# Minibinder design against a methyltransferase

The target was a methyltransferase from Phnomibacter ginsenosidimutans.

Target sequence: MNGTLVIDYLNVHYAEDHFQYQSDTTLNGYHFHVTKWMDENHFYKKIEVEHDDFTEPHVYTEKVAKFSLGDFTDMLAFQGMQITEVFGDYNLGAYDVRHTPRMIMLAKKIRY

Starting binder sequence: SDVPIISAVEMEDQNGNEFILVLILYRDDDGELKLTVLIIRPDGTITEVTFEEDEFTLPEDGWDTPTVVIDPDTGEPIIVFFLQ

All structures and outcomes here were predicted by computation, and none was checked by experiment.

## Round 1

Incorporating T57->S and F81->V into the binder was predicted to boost affinity. Position 57 made no lasting target contact either way. The smaller V81 still rested against target L27 and F32, suggesting that this patch did not require an aromatic partner. The backbone of binder G62 also gained a hydrogen bond to target R102. Both replacements entered the baseline, the best design so far, which changed only when a round improved on it.

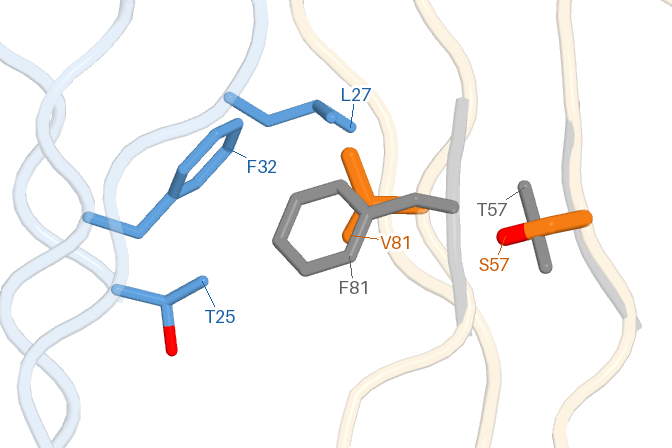
F81->V and T57->S with target T25, L27 and F32; old side chains are gray, new ones orange and target residues blue. Only one of the repeated predictions is pictured each time, with dashes for its possible hydrogen bonds; some don't hold up in repeat predictions, and the text doesn't count them.

## Round 2

For D61->N and I79->L, the predicted change in binding was a decrease. Position 61 stayed peripheral, while L79 traded isoleucine's contacts with target L27 and Y30 for F32. Binder V69 also lost target F54, so the altered branching may have disturbed the hydrophobic fit.

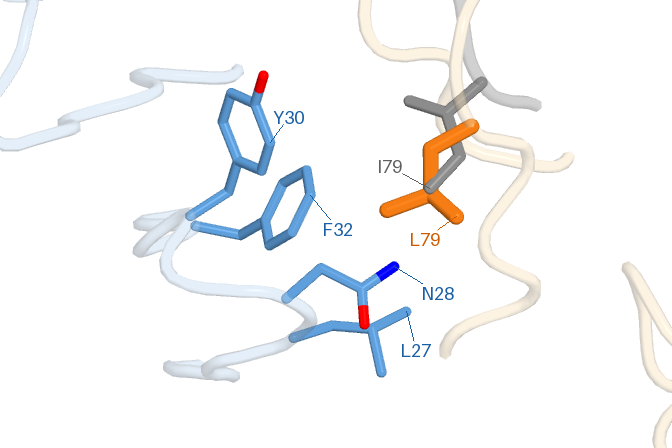
I79->L with target L27, N28, Y30 and F32.

## Round 3

Against the baseline, I70->F with I78->T was predicted to bind far more weakly. I70 had met target Y60 through both packing and a backbone hydrogen bond, while I78 had only grazed target Y30. The variant could not be placed reliably, leaving the cause unclear.

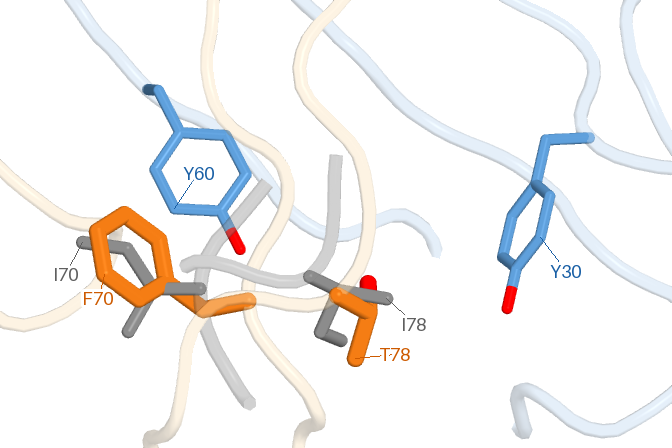
I70->F and I78->T with target Y30 and Y60.

## Round 4

Introducing L58->N and P72->V reduced predicted affinity. The polar N58 gave up leucine's contact with target Y90, and V72 only brushed target H58, where proline had rested. Binder I5 and P59 picked up Y90, but binder V3 and I5 lost target V6. The lost nonpolar packing probably outweighed the gains.

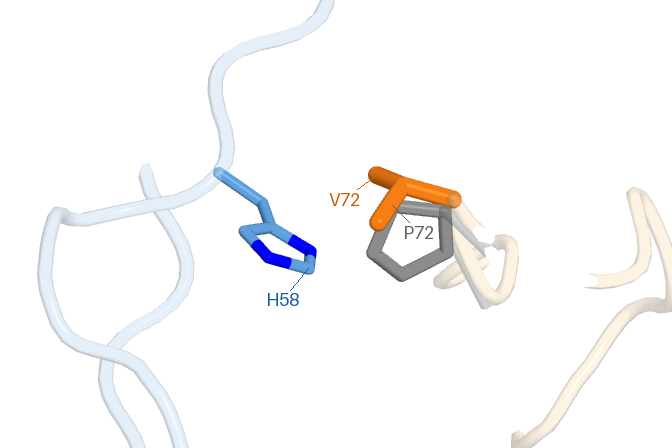
P72->V with target H58.

## Round 5

The computed effect of T65->H and V69->A was a drop in binding. H65 kept the backbone hydrogen bond to target K45 but lost threonine's side-chain bonds to K45 and E62. A69 still reached target F32 and V49 but seemed too short for Y30 and F54. Either loss could have contributed.

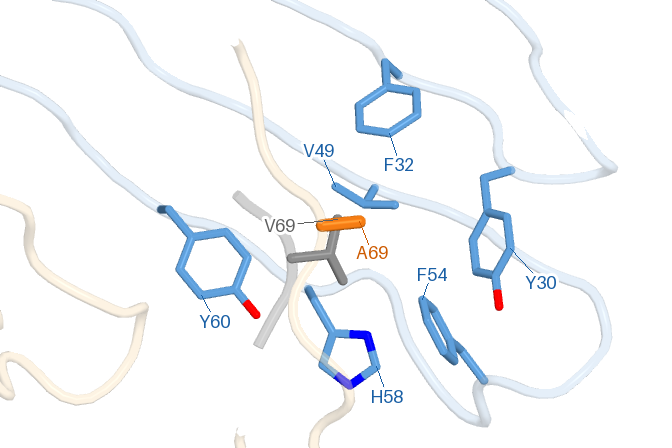
V69->A with target Y30, F32, V49, F54, H58 and Y60.

## Round 6

With S7->G and V81->I, modelled binding was weaker than the baseline's. Glycine surrendered most of serine's contact with target D8, while I81 met target L27 and F32 as valine had. The bond from binder G62 to target R102 also disappeared. These small shifts did not single out either replacement.

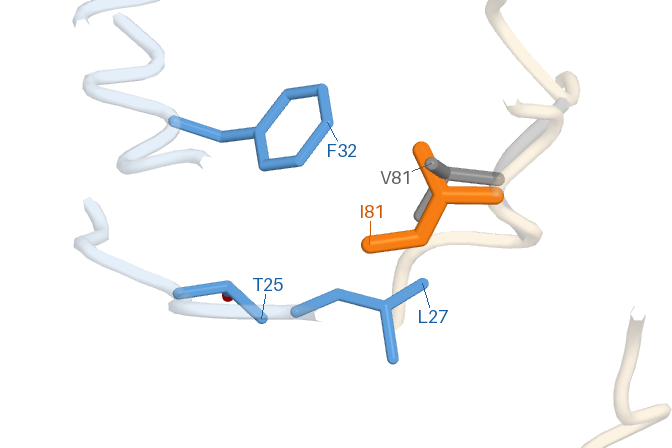
V81->I with target T25, L27 and F32.

## Round 7

Incorporating W63->M and T65->R was predicted to reduce affinity sharply. Tryptophan had spanned target Y14, A15, H18, F19 and P101, whereas the narrower methionine reached only Y14 and A15. R65 formed a salt bridge with target E62 but put positive charge beside target K45, and binder D64 lost its bridges to target K36 and K45. Both packing and charge pairing appeared to suffer.

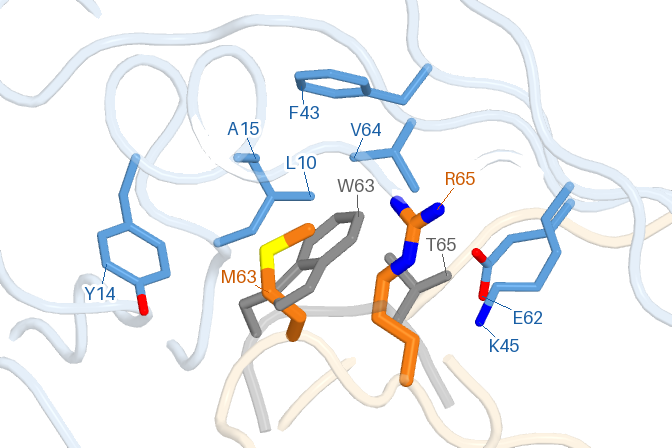
W63->M and T65->R with target L10, Y14, A15, K45, E62 and V64.

## Round 8

For M11->N and P59->L, the predicted change in binding was a large decrease. Methionine had lain against target Y60 and E62; asparagine hydrogen-bonded to E62 but no longer reached Y60. Position 59 only skimmed target Y90 either way. Losing a nonpolar side chain may have mattered, though the contacts hardly explained so large a drop.

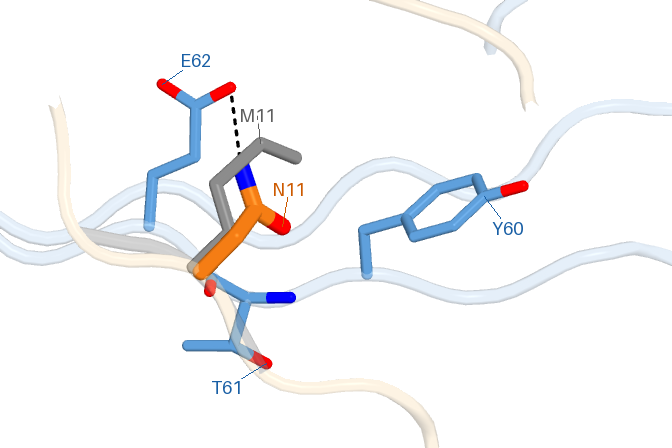
M11->N with target Y60, T61 and E62.

## Round 9

Relative to the baseline, P4->I with T65->D gave much weaker computed binding. No dependable complex emerged. P4 had made only glancing contact with target V6, whereas T65 had hydrogen-bonded to target K45 and E62. An aspartate so near E62 might have been repelled.

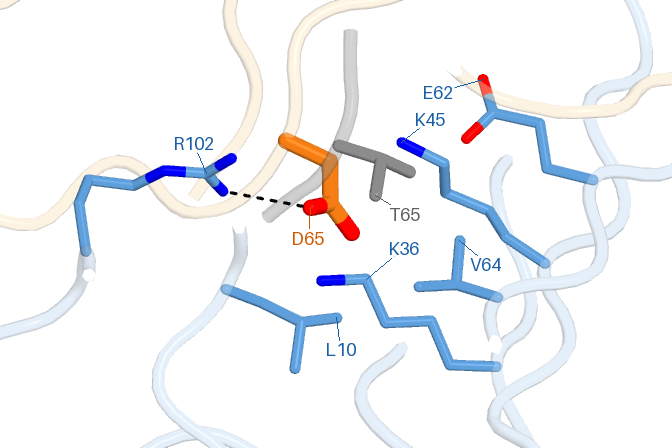
T65->D with target L10, K36, K45, E62, V64 and R102.

## Round 10

Introducing T65->N and Q84->N raised predicted affinity. N65 kept the backbone bond to target K45 and exchanged threonine's side-chain bonds for one to target R102, while position 84 stayed marginal. Binder W63 gained contact with target K36 and a hydrogen bond to the backbone of target H18. A small neutral amide may have helped seat this loop, although its effect was not isolated. Both replacements joined the baseline.

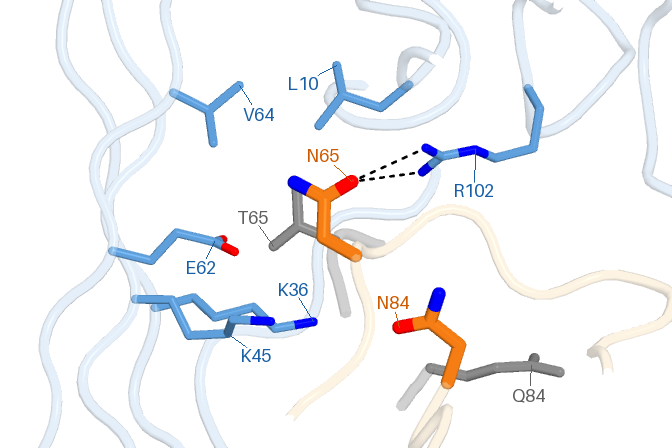
T65->N and Q84->N with target K36, K45, E62 and R102.

## Round 11

The modelled effect of N65->V and P66->K was a steep fall in binding. The variant's position on the target was uncertain. Valine could not supply asparagine's side-chain bond to target R102, and lysine replaced a loop-stiffening proline with positive charge near target K45, both plausible penalties.

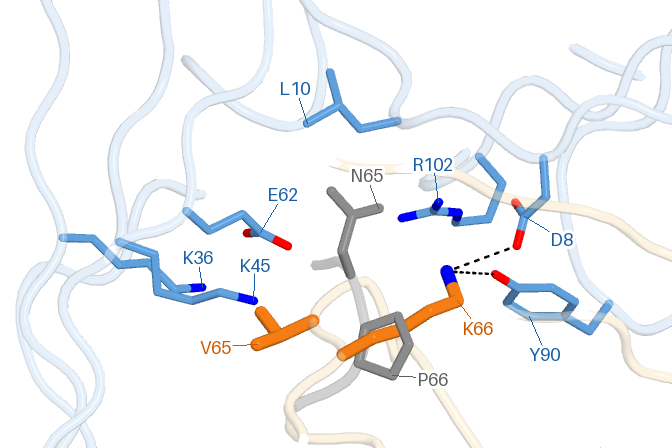
N65->V and P66->K with target K36, K45, E62 and R102.

## Round 12

With W63->R and D64->P, predicted binding was far weaker than the baseline's. No trustworthy arrangement was found. The pair removed the indole nestled among target L10, Y14, A15, F19 and P101, along with the carboxylate paired with target K36 and K45, probably stripping the loop of its anchors.

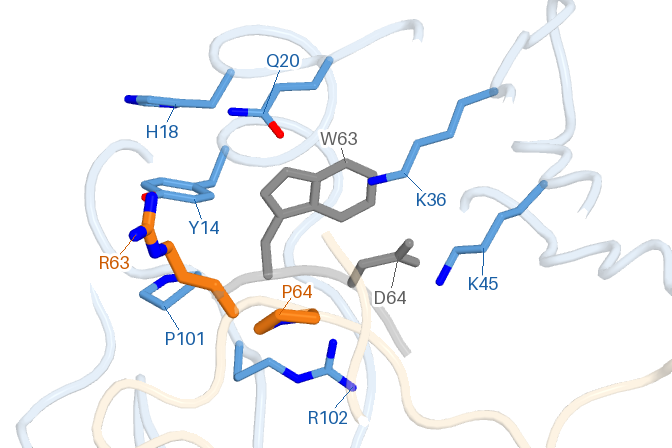
W63->R and D64->P with target Y14, H18, K36, K45, P101 and R102.

## Round 13

Incorporating P59->K and V69->Y was expected to cut affinity greatly. K59 lost most of proline's contact with target Y90. Y69 reached target H58 and Y60, hydrogen-bonding to H58, but left F32, and binder W63 lost target A15 and H18. The ring may have been too bulky for the space valine filled.

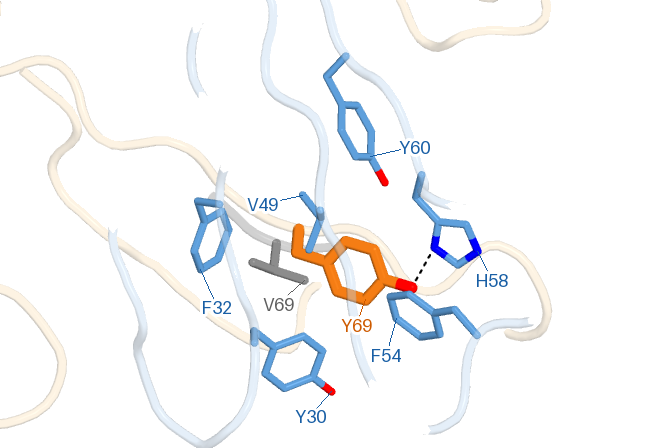
V69->Y with target Y30, F32, V49, F54, H58 and Y60.

## Round 14

For V9->P and L23->M, the computed change in binding was a large decrease. Neither residue at 23 engaged the target consistently. P9 still touched target E62, but binder I6 lost its backbone pairing with target V6. Proline lacks an amide hydrogen and suits strands poorly, so it may have distorted the binder's first strand.

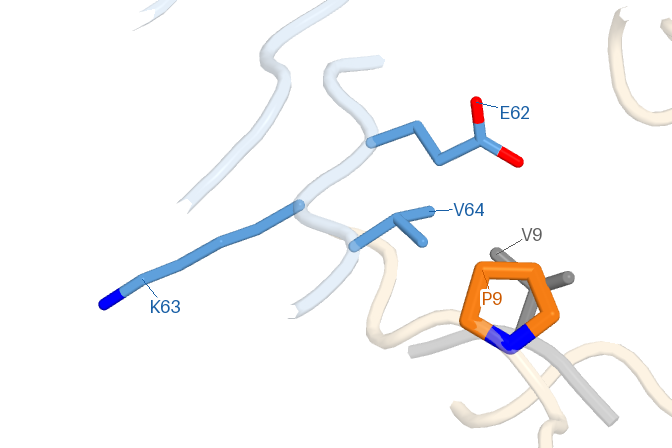
V9->P with target E62, K63 and V64.

## Round 15

Against the baseline, S7->G with L23->H was predicted to bind more strongly. Glycine again loosened contact with target D8, but H23 now hydrogen-bonded to that aspartate, which leucine's side chain could not do. The backbone of binder D61 also gained a bond to target Y14. Since S7->G had been in an unfavorable pair in round 6, histidine seemed the likelier contributor, though it was never tried alone. Both replacements were carried forward.

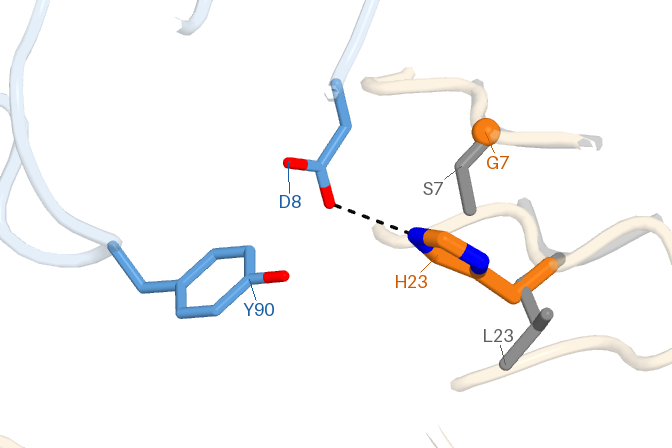
S7->G and L23->H with target D8 and Y90.

## Round 16

Introducing V9->I and D64->R lowered predicted affinity substantially. I9 kept target E62 but lost V64. R64 forfeited the salt bridges to target K36 and K45, and binder N65 lost its backbone bond to K45. Reversing the charge beside these lysines was a likely cause.

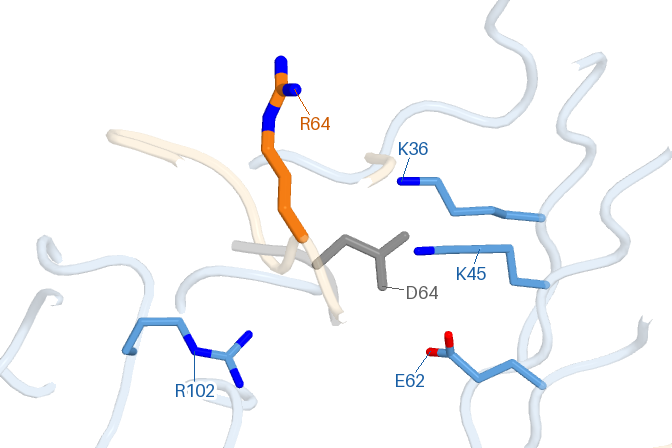
D64->R with target K36, K45, E62 and R102.

## Round 17

For D61->Q and L83->I, predicted binding showed essentially no change. Q61 lost the backbone bond to target Y14, suggesting that it was dispensable, and I83 met target T25 and F32 just as leucine had. The baseline was retained.

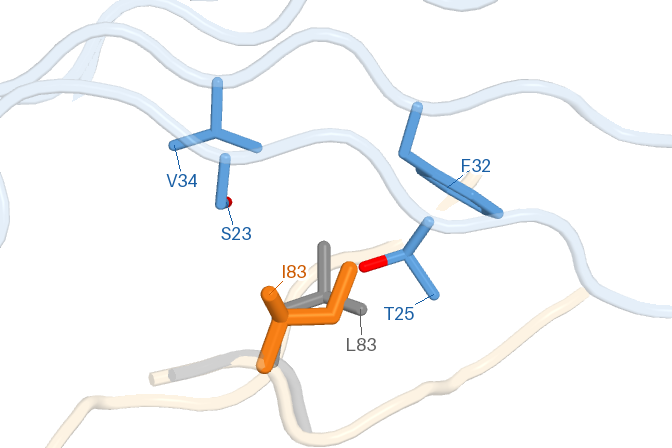
L83->I with target S23, T25, F32 and V34.

## Round 18

Compared with the baseline, I5->Q with V68->E gave far weaker modelled binding. I5 had sat against target V6 and D8, and V68 had lightly touched target Y60. Polar side chains may have suited these strand positions poorly, but there was no reliable structure to show how.

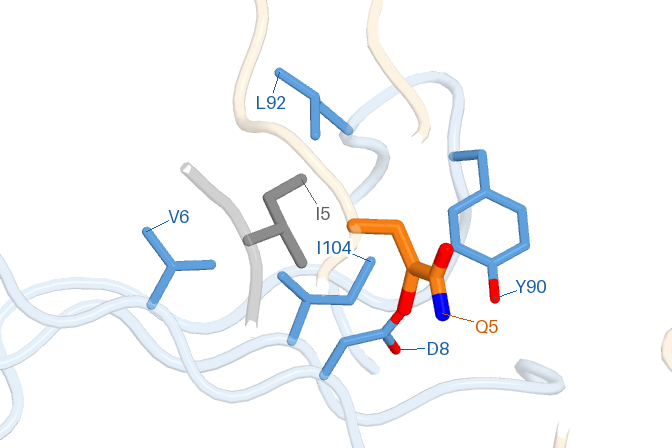
I5->Q with target V6, D8, Y90, L92 and I104.

## The final design

The best design came from round 15 and carried S7->G, L23->H, T57->S, T65->N, F81->V and Q84->N. It was predicted to bind far better than the starting binder.

Final binder sequence: SDVPIIGAVEMEDQNGNEFILVHILYRDDDGELKLTVLIIRPDGTITEVTFEEDEFSLPEDGWDNPTVVIDPDTGEPIIVVFLN

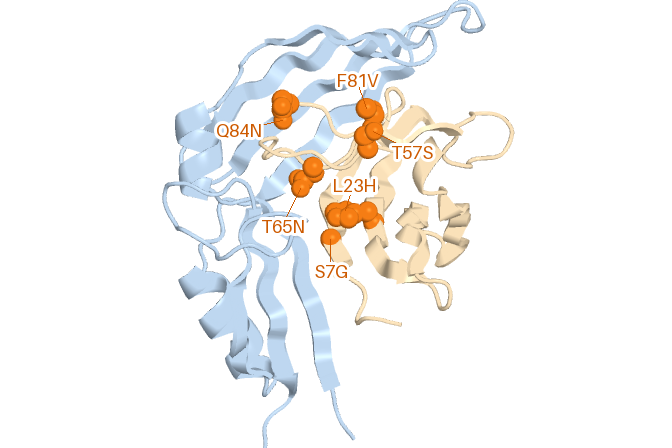
The final complex, with the target pale blue, the binder pale orange and side chains that differ from the start as orange spheres.

## What the predictions favored

Replacements came in pairs, so preferences at single positions remained inferences. The predictions favored an intact first strand, with binder I6, E10, E12 and the following Q14 pairing with the backbone of target V6, D8, K63, T61 and V59. Nonpolar binder I5, V9 and M11 flanked these bonds, and H23 offered a hydrogen-bonding partner to target D8.

In the binder's loop, they favored a large aromatic at 63 against the target's Y14 helix, an acid at 64 facing target K36 and K45, and a small, neutral, polar residue at 65, with asparagine in the best design. The target's hydrophobic surface around L27, Y30, F32, V49 and F54 suited valine at binder 69 and 81 and isoleucine at 79. Binder I70 covered target Y60, and binder L58 and P59 covered target Y90.

Predicted binding fell in designs that put proline in the first strand, removed W63, reversed the charge at 64, added charge at 65, shrank or enlarged V69, or made nonpolar contact residues polar.